# Shaping a nanobody against a MORN repeat protein

The surface this nanobody covers on its target, a MORN repeat protein from Leptotrichia, is a stretch of β-strands and neighbouring loops, where aromatic and aliphatic side chains lie among many lysines.

Target sequence: MEETLRVREDKIALKYFRIVKEGNVDVYFRKGKRYTGMVEMTTKDNVVTGTGKIVDGYKEGEWKFFYPNGKYLGLNVFFEGEKNGKIEKYYENGQLEFEGQYKNDRKIGEWKWFDESGNIIDVQTYDGTQIEKSDSVVVKKNGSGFLNILEIILRIIKVFR

Starting nanobody: QVQLQESGGGLVQAGGSLRLSCAASGNTSSISNMGWYRQAPGKERELVAGITSDGSTDYADSVKGRFTISRDNAKNTVYLQMNSLKPEDTAVYYCAVGIPGFGIGLTEFDYWGQGTQVTVSS

Predicted complex (target, then binder):
């Protein structure tokens, strides 16, 4: 039986969940347990602005988003909490803003950005070497001077791309 | 592309206060939600506070009433005012920011800082 939890979009998810990292992946707890169910994001007036699924505390599958006027905003695809698959976003006028793909939270393939008139303003190609997660390094738990080296490396890599 | 730089950490006695800052640079026109995570020794990193582009805020129960998140959009900077600090607040604090439209209601942060150490002594 799937539960649907309605979440107000003008609040950070902390009203509904305790959110912790497992590696670089957010894990969603509700009432002391990993959440499984559908999530529906709404405005104050109950207009749906986002939908998606959480399974065993992880975002799973397509997470779709909508502007408050009901127009499609875009989507992310997740597998066990990691971005994995298509990502796309549209301007409110319906023009594609950007599109690309992720594999295991890493950008892969061709990414395109557009202006509101549909002109390409940037194209980048990623081979999946950009480290945006701690899959190769766990965030340190001690007060070592090297505690945040992976985070620094990730920022440098992201800047170059 | 967005770069984040935290500052303001340090050692403070219990009951004291610290103010963390996180300045964003690069292509900041895409920034939507901003937030602060923390990771205490031996624990997973957890979301502590968040603020939306329109200024709505929320906090983990363990810090409500003691911590205040704010942002200065002109400087692309998020702040965490931490008052009445307890030894349990000892952690590395990370700021994070997300792409517009993907973090409202559920936290989806795409860019992370390197962290700043906060140590609260008794």
């Amino acid at each position: 039986m799937e539960e649907t939890l309605r979440v107000r979009e003008d609040k950070i998810a902390l009203k509904y969940f305790r959110i912790v990292k497992e590696g670089n992946v957010d894990v969603y707890f509700r009432k002391g347990k990993r959440y499984t169910g559908m999530v529906e994001m709404t405005t104050k007036d109950n207009v749906v602005t986002g939908t998606g699924k959480i399974v065993d505390g992880y975002k799973e599958g397509e997470w779709k988003f909508f502007y408050p006027n009901g127009k499609y905003l875009g989507l992310n695809v997740f597998f066990e909490g990691e971005k994995n698959g298509k990502i796309e976003k549209y301007y409110e006028n319906g023009q594609l803003e950007f599109e690309g793909q992720y594999k295991n939270d890493r950008k892969i393939g061709e990414w395109k950005w557009f202006d509101e008139s549909g002109n390409i303003i940037d194209v980048q190609t990623y081979d999946g070497t950009q480290i945006e997660k701690s899959d190769s390094v766990v965030v340190k738990k001690n007060g070592s001077g090297f505690l945040n080296i992976l985070e620094i490396i990730l920022r440098i890599i992201k800047v170059f791309r | 592309q967005v770069q984040l730089q935290e500052s303001g950490g340090g050692l403070v006695q219990a009951g004291g206060s610290l103010r963390l800052s996180c300045a964003a640079s690069g292509n900041t026109s895409s920034i939507s939600n901003m937030g602060w995570y923390r990771q205490a020794p031996g624990k997973e990193r957890e979301l502590v506070a968040g603020i939306t582009s329109d200024g709505s805020t929320d906090y983990a129960d363990s810090v409500k009433g003691r911590f205040t998140i704010s942002r200065d959009n002109a400087k692309n900077t998020v702040y965490l005012q931490m008052n009445s600090l307890k030894p349990e607040d000892t952690a590395v604090y990370y700021c994070a920011v997300g792409i517009p439209g993907f973090g409202i209601g559920l936290t989806e942060f795409d860019y992370w800082g390197q962290g700043t150490q906060v140590t609260v002594s008794s």

Numbering runs sequentially along each chain and follows no antibody scheme. At the start, the binder's framework residues Arg45 and Leu47 form backbone hydrogen bonds with target Lys21 and Ile19, while the binding loops CDR2 and CDR3 add further contacts. Each mutant is compared with the parent sequence, the best design up to that point. All structures and effects here are computed predictions of the interface, not measurements.

## I51R and Y111S

What follows from pairing I51R in CDR2 with Y111S in CDR3?

The predicted effect is negative. In the parent sequence, Ile51 only grazes target Ile12, and Tyr111 has no lasting partner. The mutant cannot be placed reliably on the target, and those sparse contacts neither explain why nor single out either swap.

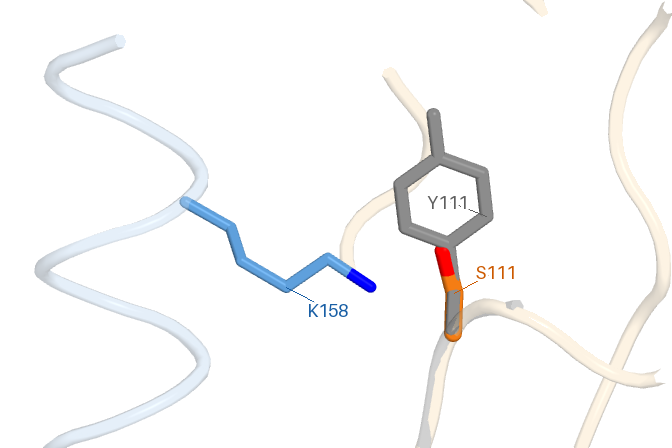
Y111S is laid onto the parent's pose near target Lys158, with the old side chain gray, the new one orange and the target blue. Dashes in these pictures mark polar contacts in a single prediction; the text counts only contacts that most of the models share.

## D58Q

How does the binder fare with D58Q in CDR2?

This swap has a negative predicted effect. Asp58 rests against target Ile12, Leu14 and Lys15 and hydrogen-bonds to the Lys15 backbone. With glutamine, no dependable binding arrangement emerges, perhaps because a longer, neutral side chain cannot reproduce that bond.

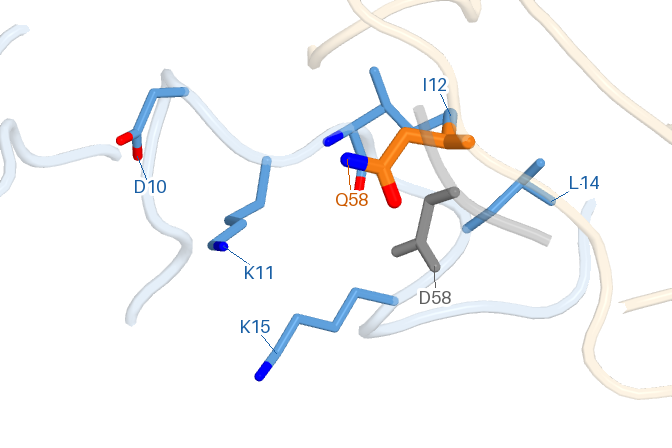
D58Q is shown with target Asp10, Lys11, Ile12, Leu14 and Lys15.

## L106E

What does L106E, which adds a charge to CDR3, do?

Its predicted effect is negative. Leu106 lightly brushes target Ala13, whereas the glutamate mutant finds no convincing position. The site may disfavor charge, though so faint a contact is thin evidence.

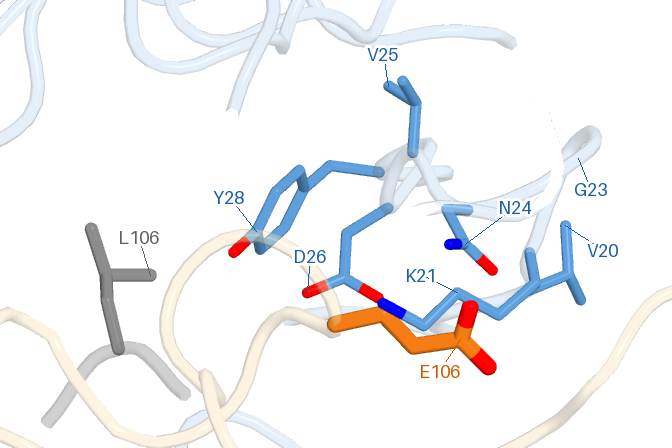
L106E is overlaid on the parent's pose, with target residues including Val20, Lys21, Asp26 and Tyr28.

## F102W

What happens when F102W enlarges an aromatic side chain in CDR3?

The predicted effect is positive, and the swap joins the parent sequence. Phe102 lay against target Phe65, Leu73, Leu75 and Lys89. Trp102 keeps Phe65 and Leu75 and trades the others for Asn76, Ile87, Glu88 and Phe98, so the broader ring plausibly covers this largely hydrophobic patch better. The binder also shifts: its Asp58 gains a hydrogen bond to the target's Leu14 backbone, while coming up against the like-charged Asp10.

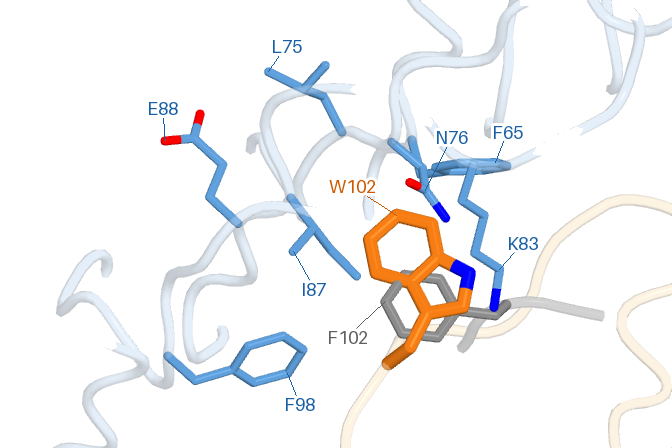
F102W is shown with the old binder laid onto the new pose, among target residues including Phe65, Leu75, Ile87 and Phe98.

## Y111W

How does Y111W in CDR3 compare with the parent sequence?

The swap is carried forward, with a positive predicted effect. Tyr111 had no stable contact, but Trp111 meets target Ser136, probably thanks to its larger ring. As the binder resettles, its Ile104 makes a backbone hydrogen bond to target Lys59 and its Phe109 meets target Ile12. Packing between binder Asp58 and target Asp10 is lost, as is that between binder Trp102 and target Asn76.

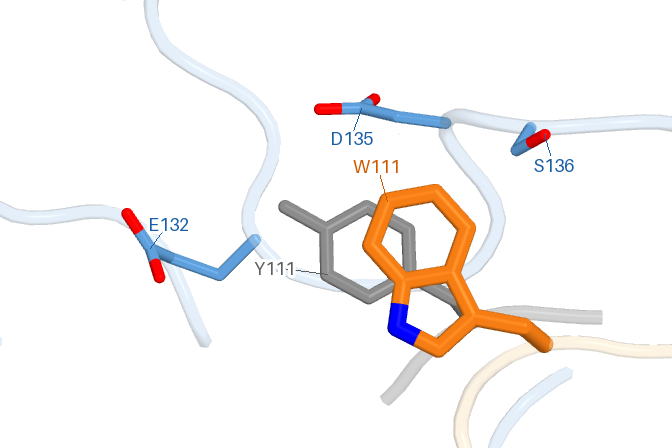
Y111W appears beside target Glu132, Asp135 and Ser136.

## D58Y

What comes of placing an aromatic ring in CDR2 with D58Y?

The predicted effect is strongly negative. Asp58 now hydrogen-bonds to the backbone of target Leu14 and Lys15, and the tyrosine mutant has no trustworthy fit. A bulky ring is unlikely to mimic a small carboxylate tucked against a loop.

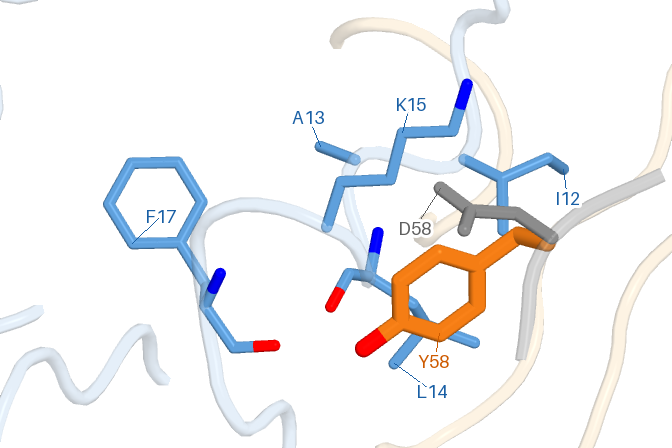
D58Y is superimposed on the parent's pose, with target Ile12, Ala13, Leu14, Lys15 and Phe17.

## D58Q alongside Trp102 and Trp111

How does D58Q behave now that the parent sequence carries both new tryptophans?

Here the predicted effect is strongly negative. Aspartate's packing and hydrogen bonds at target Leu14 and Lys15 give way to an uncertain placement. Being polar does not seem to be enough at this position.

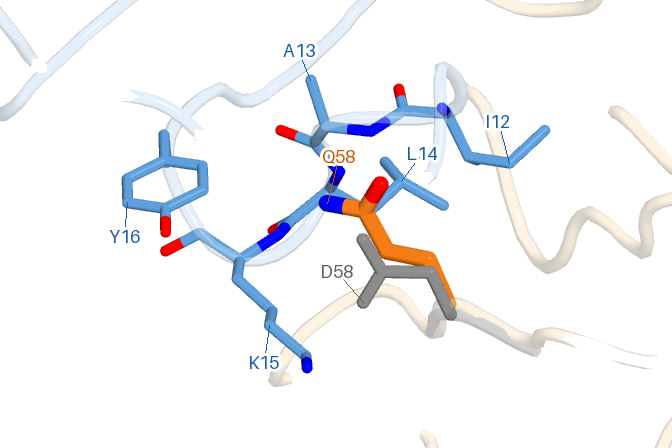
D58Q is laid onto the parent's pose beside target Ile12 through Tyr16.

## F109N

What results when F109N puts a small polar side chain into CDR3?

A negative effect is predicted. Phe109 leans on target Ile12 and bonds through its backbone to target Lys21, whereas Asn109 holds no persistent contact. The binder moves, and although its Arg45 gains packing against Lys21, hydrogen bonds vanish between binder Tyr37 and target Asp26, and between binder Asp58 and the target loop. The ring may help keep the binder aligned.

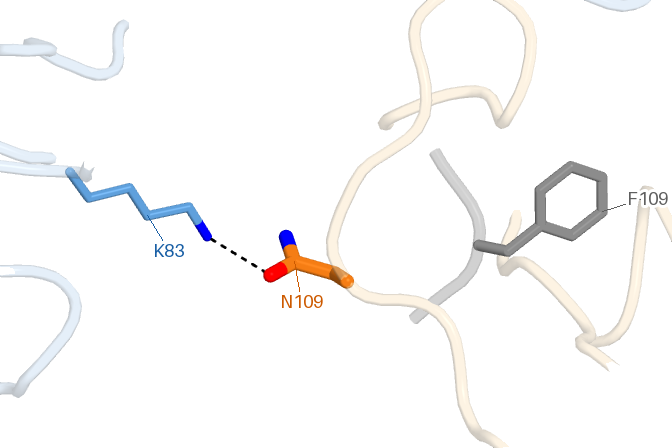
F109N is drawn with target Lys83, the old binder laid onto the new pose.

## G50W and T107Y

What do G50W in CDR2 and T107Y in CDR3 do together?

Their predicted effect is strongly negative. Gly50 just skims target Ile12 and Leu14, while Thr107 sits against Ile12 and hydrogen-bonds to the target's Lys11 backbone. The mutant lacks a credible binding position. Large rings may crowd this loop, but the swaps cannot be judged separately.

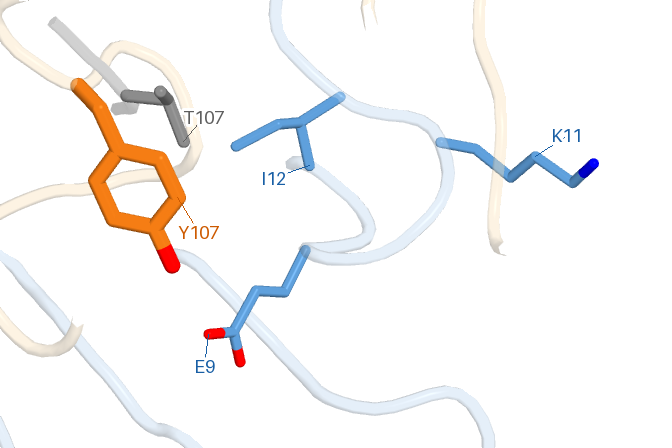
T107Y is shown with target Glu9, Lys11 and Ile12.

## N33F

How does the interface respond to N33F in CDR1?

The predicted effect is large and negative. Asn33 nestles against target Ile12, and with phenylalanine the complex is no longer modelled with confidence. An isoleucine might seem a good partner for a hydrophobic ring, but there may be no room for one.

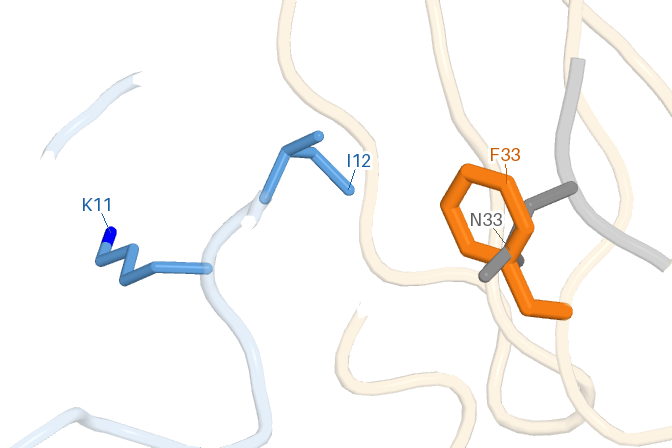
N33F appears next to target Lys11 and Ile12.

## G105Y

What happens when G105Y gives a CDR3 glycine a side chain?

This mutant has a strongly negative predicted effect. Gly105 makes only glancing contact with target Met41, Lys59 and Phe65, and tyrosine leaves the binder's position unresolved. The loop may need glycine's small size or its access to unusual backbone angles.

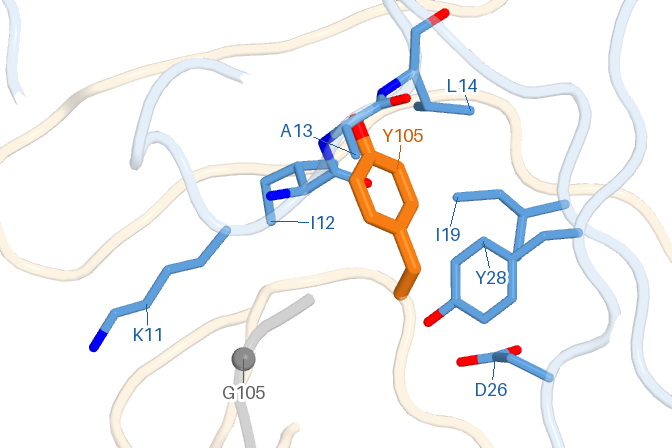
G105Y is overlaid on the parent's pose, with target residues including Ile12, Leu14, Ile19 and Tyr28.

## G103P and L106F

What is the result of combining G103P and L106F in CDR3?

The predicted effect is positive, and both swaps enter the parent sequence. Gly103 hardly reached target Phe65 and Asn76, whereas Pro103 sits against Phe65. Leu106 had come to rest on target Phe17, Tyr28 and Trp63, with a backbone hydrogen bond to Lys59. Phe106 keeps all of these and adds packing with Val7, Ala13, Val39, Met41 and Lys59.

Elsewhere, binder Trp111 gains target Glu132 and Lys133, and binder Arg45 gains Lys21, while binder Trp102 and Phe109 let go of Glu88 and Ile12, respectively. Phenylalanine may fill a hydrophobic hollow and proline may stiffen the loop, but neither can take the credit alone.

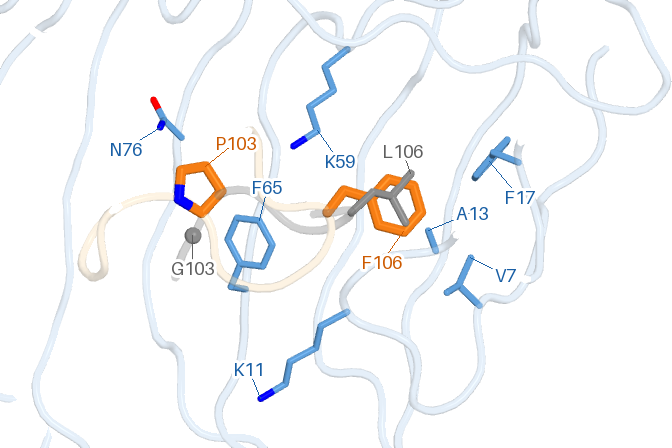
L106F and G103P are shown among target residues including Val7, Ala13, Phe17, Lys59 and Phe65.

## G50R and Y59F

How do the CDR2 swaps G50R and Y59F fare as a pair?

Together they have a strongly negative predicted effect. Arg50 exchanges glycine's light touch on target Ile12 and Leu14 for an equally light one on Asp10, and Phe59 loses tyrosine's faint contact with Leu14. The binder shifts, taking its Asp58 away from target Ile12 and Asp10, and its Trp102 off target Phe98. Arginine's bulk could be the cause, though Y59F may contribute.

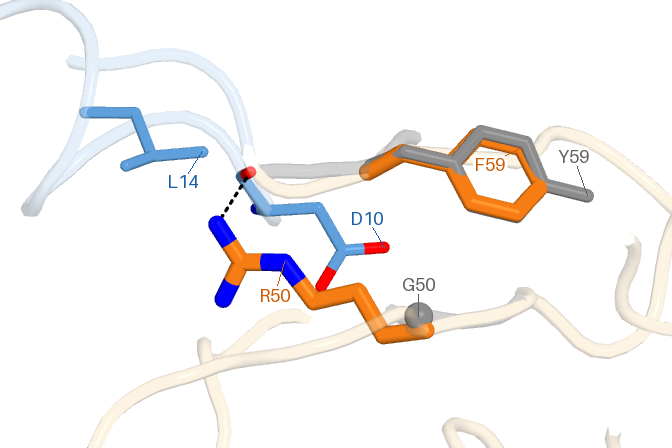
G50R and Y59F are drawn with target Asp10 and Leu14, the old binder laid onto the new pose.

## G50F

What does G50F do on its own?

The predicted effect is strongly negative. Phe50 does settle against target Leu14, which glycine only brushed, but the binder moves and its Asp58 and Trp102 lose the same contacts as in the preceding mutant. This suggests that bulk at position 50 is enough to displace the binder, so a local gain costs contacts elsewhere.

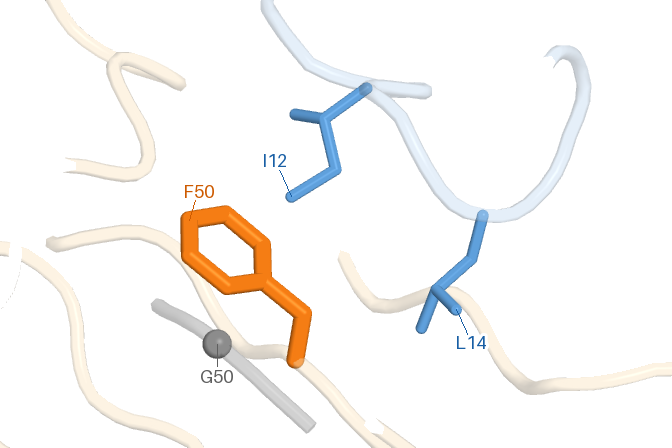
G50F appears with target Ile12 and Leu14.

## D58N

What follows when D58N removes a charge in CDR2 while keeping the side chain's size?

A strongly negative effect is predicted. Asp58 lies near target Asp10, so neutralizing it might relieve repulsion, yet the mutant has no reliable placement. Taken with the glutamine and tyrosine mutants, this implies that the hydrogen bonds to the target's Leu14 and Lys15 backbone depend on a short, charged acceptor.

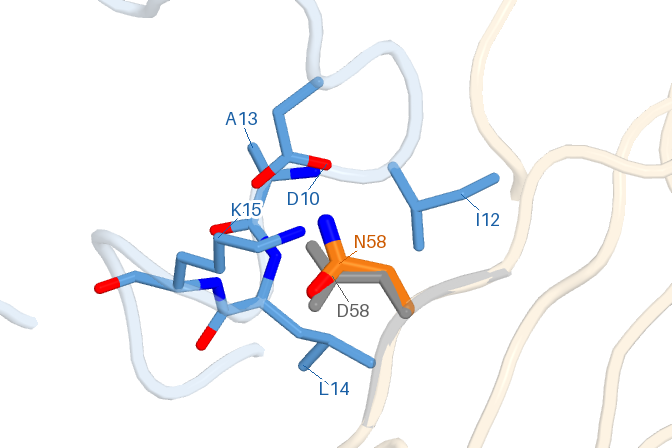
D58N is laid onto the parent's pose, with target Asp10, Ile12, Ala13, Leu14 and Lys15.

## The resulting design: F102W, G103P, L106F and Y111W

The best design carries these four swaps. Their combined predicted effect relative to the start is strongly positive, and the interface is modelled with moderate confidence.

Final nanobody: QVQLQESGGGLVQAGGSLRLSCAASGNTSSISNMGWYRQAPGKERELVAGITSDGSTDYADSVKGRFTISRDNAKNTVYLQMNSLKPEDTAVYYCAVGIPGWPIGFTEFDWWGQGTQVTVSS

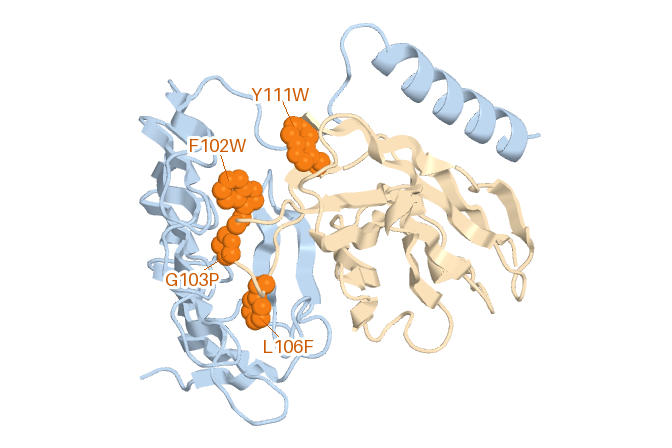
The whole final complex shows the target in pale blue and the binder in pale orange, with the changed side chains as orange spheres.

## What this target wants from a binder

The predictions favor large aromatic side chains at particular CDR3 positions: Trp102 against target Ile87 and Phe98, and Trp111 along target Ile131 to Ser134. They also favor, as a pair, Pro103 on target Phe65 and Phe106 among target Phe17, Tyr28 and Trp63. In CDR2 they favor aspartate at position 58, bonded to the target's loop backbone.

The modelled interface also rests on contacts that no swap tests directly: backbone bonds from binder Arg45 and Leu47 to target Lys21 and Ile19, and salt bridges from binder Glu44 and Glu46 to target Arg18 and from binder Asp110 to target Lys83.

On the binder, the predictions disfavor replacing Asp58, putting bulky side chains at Asn33, Gly50 or Gly105, and introducing glutamate at 106 or asparagine at 109.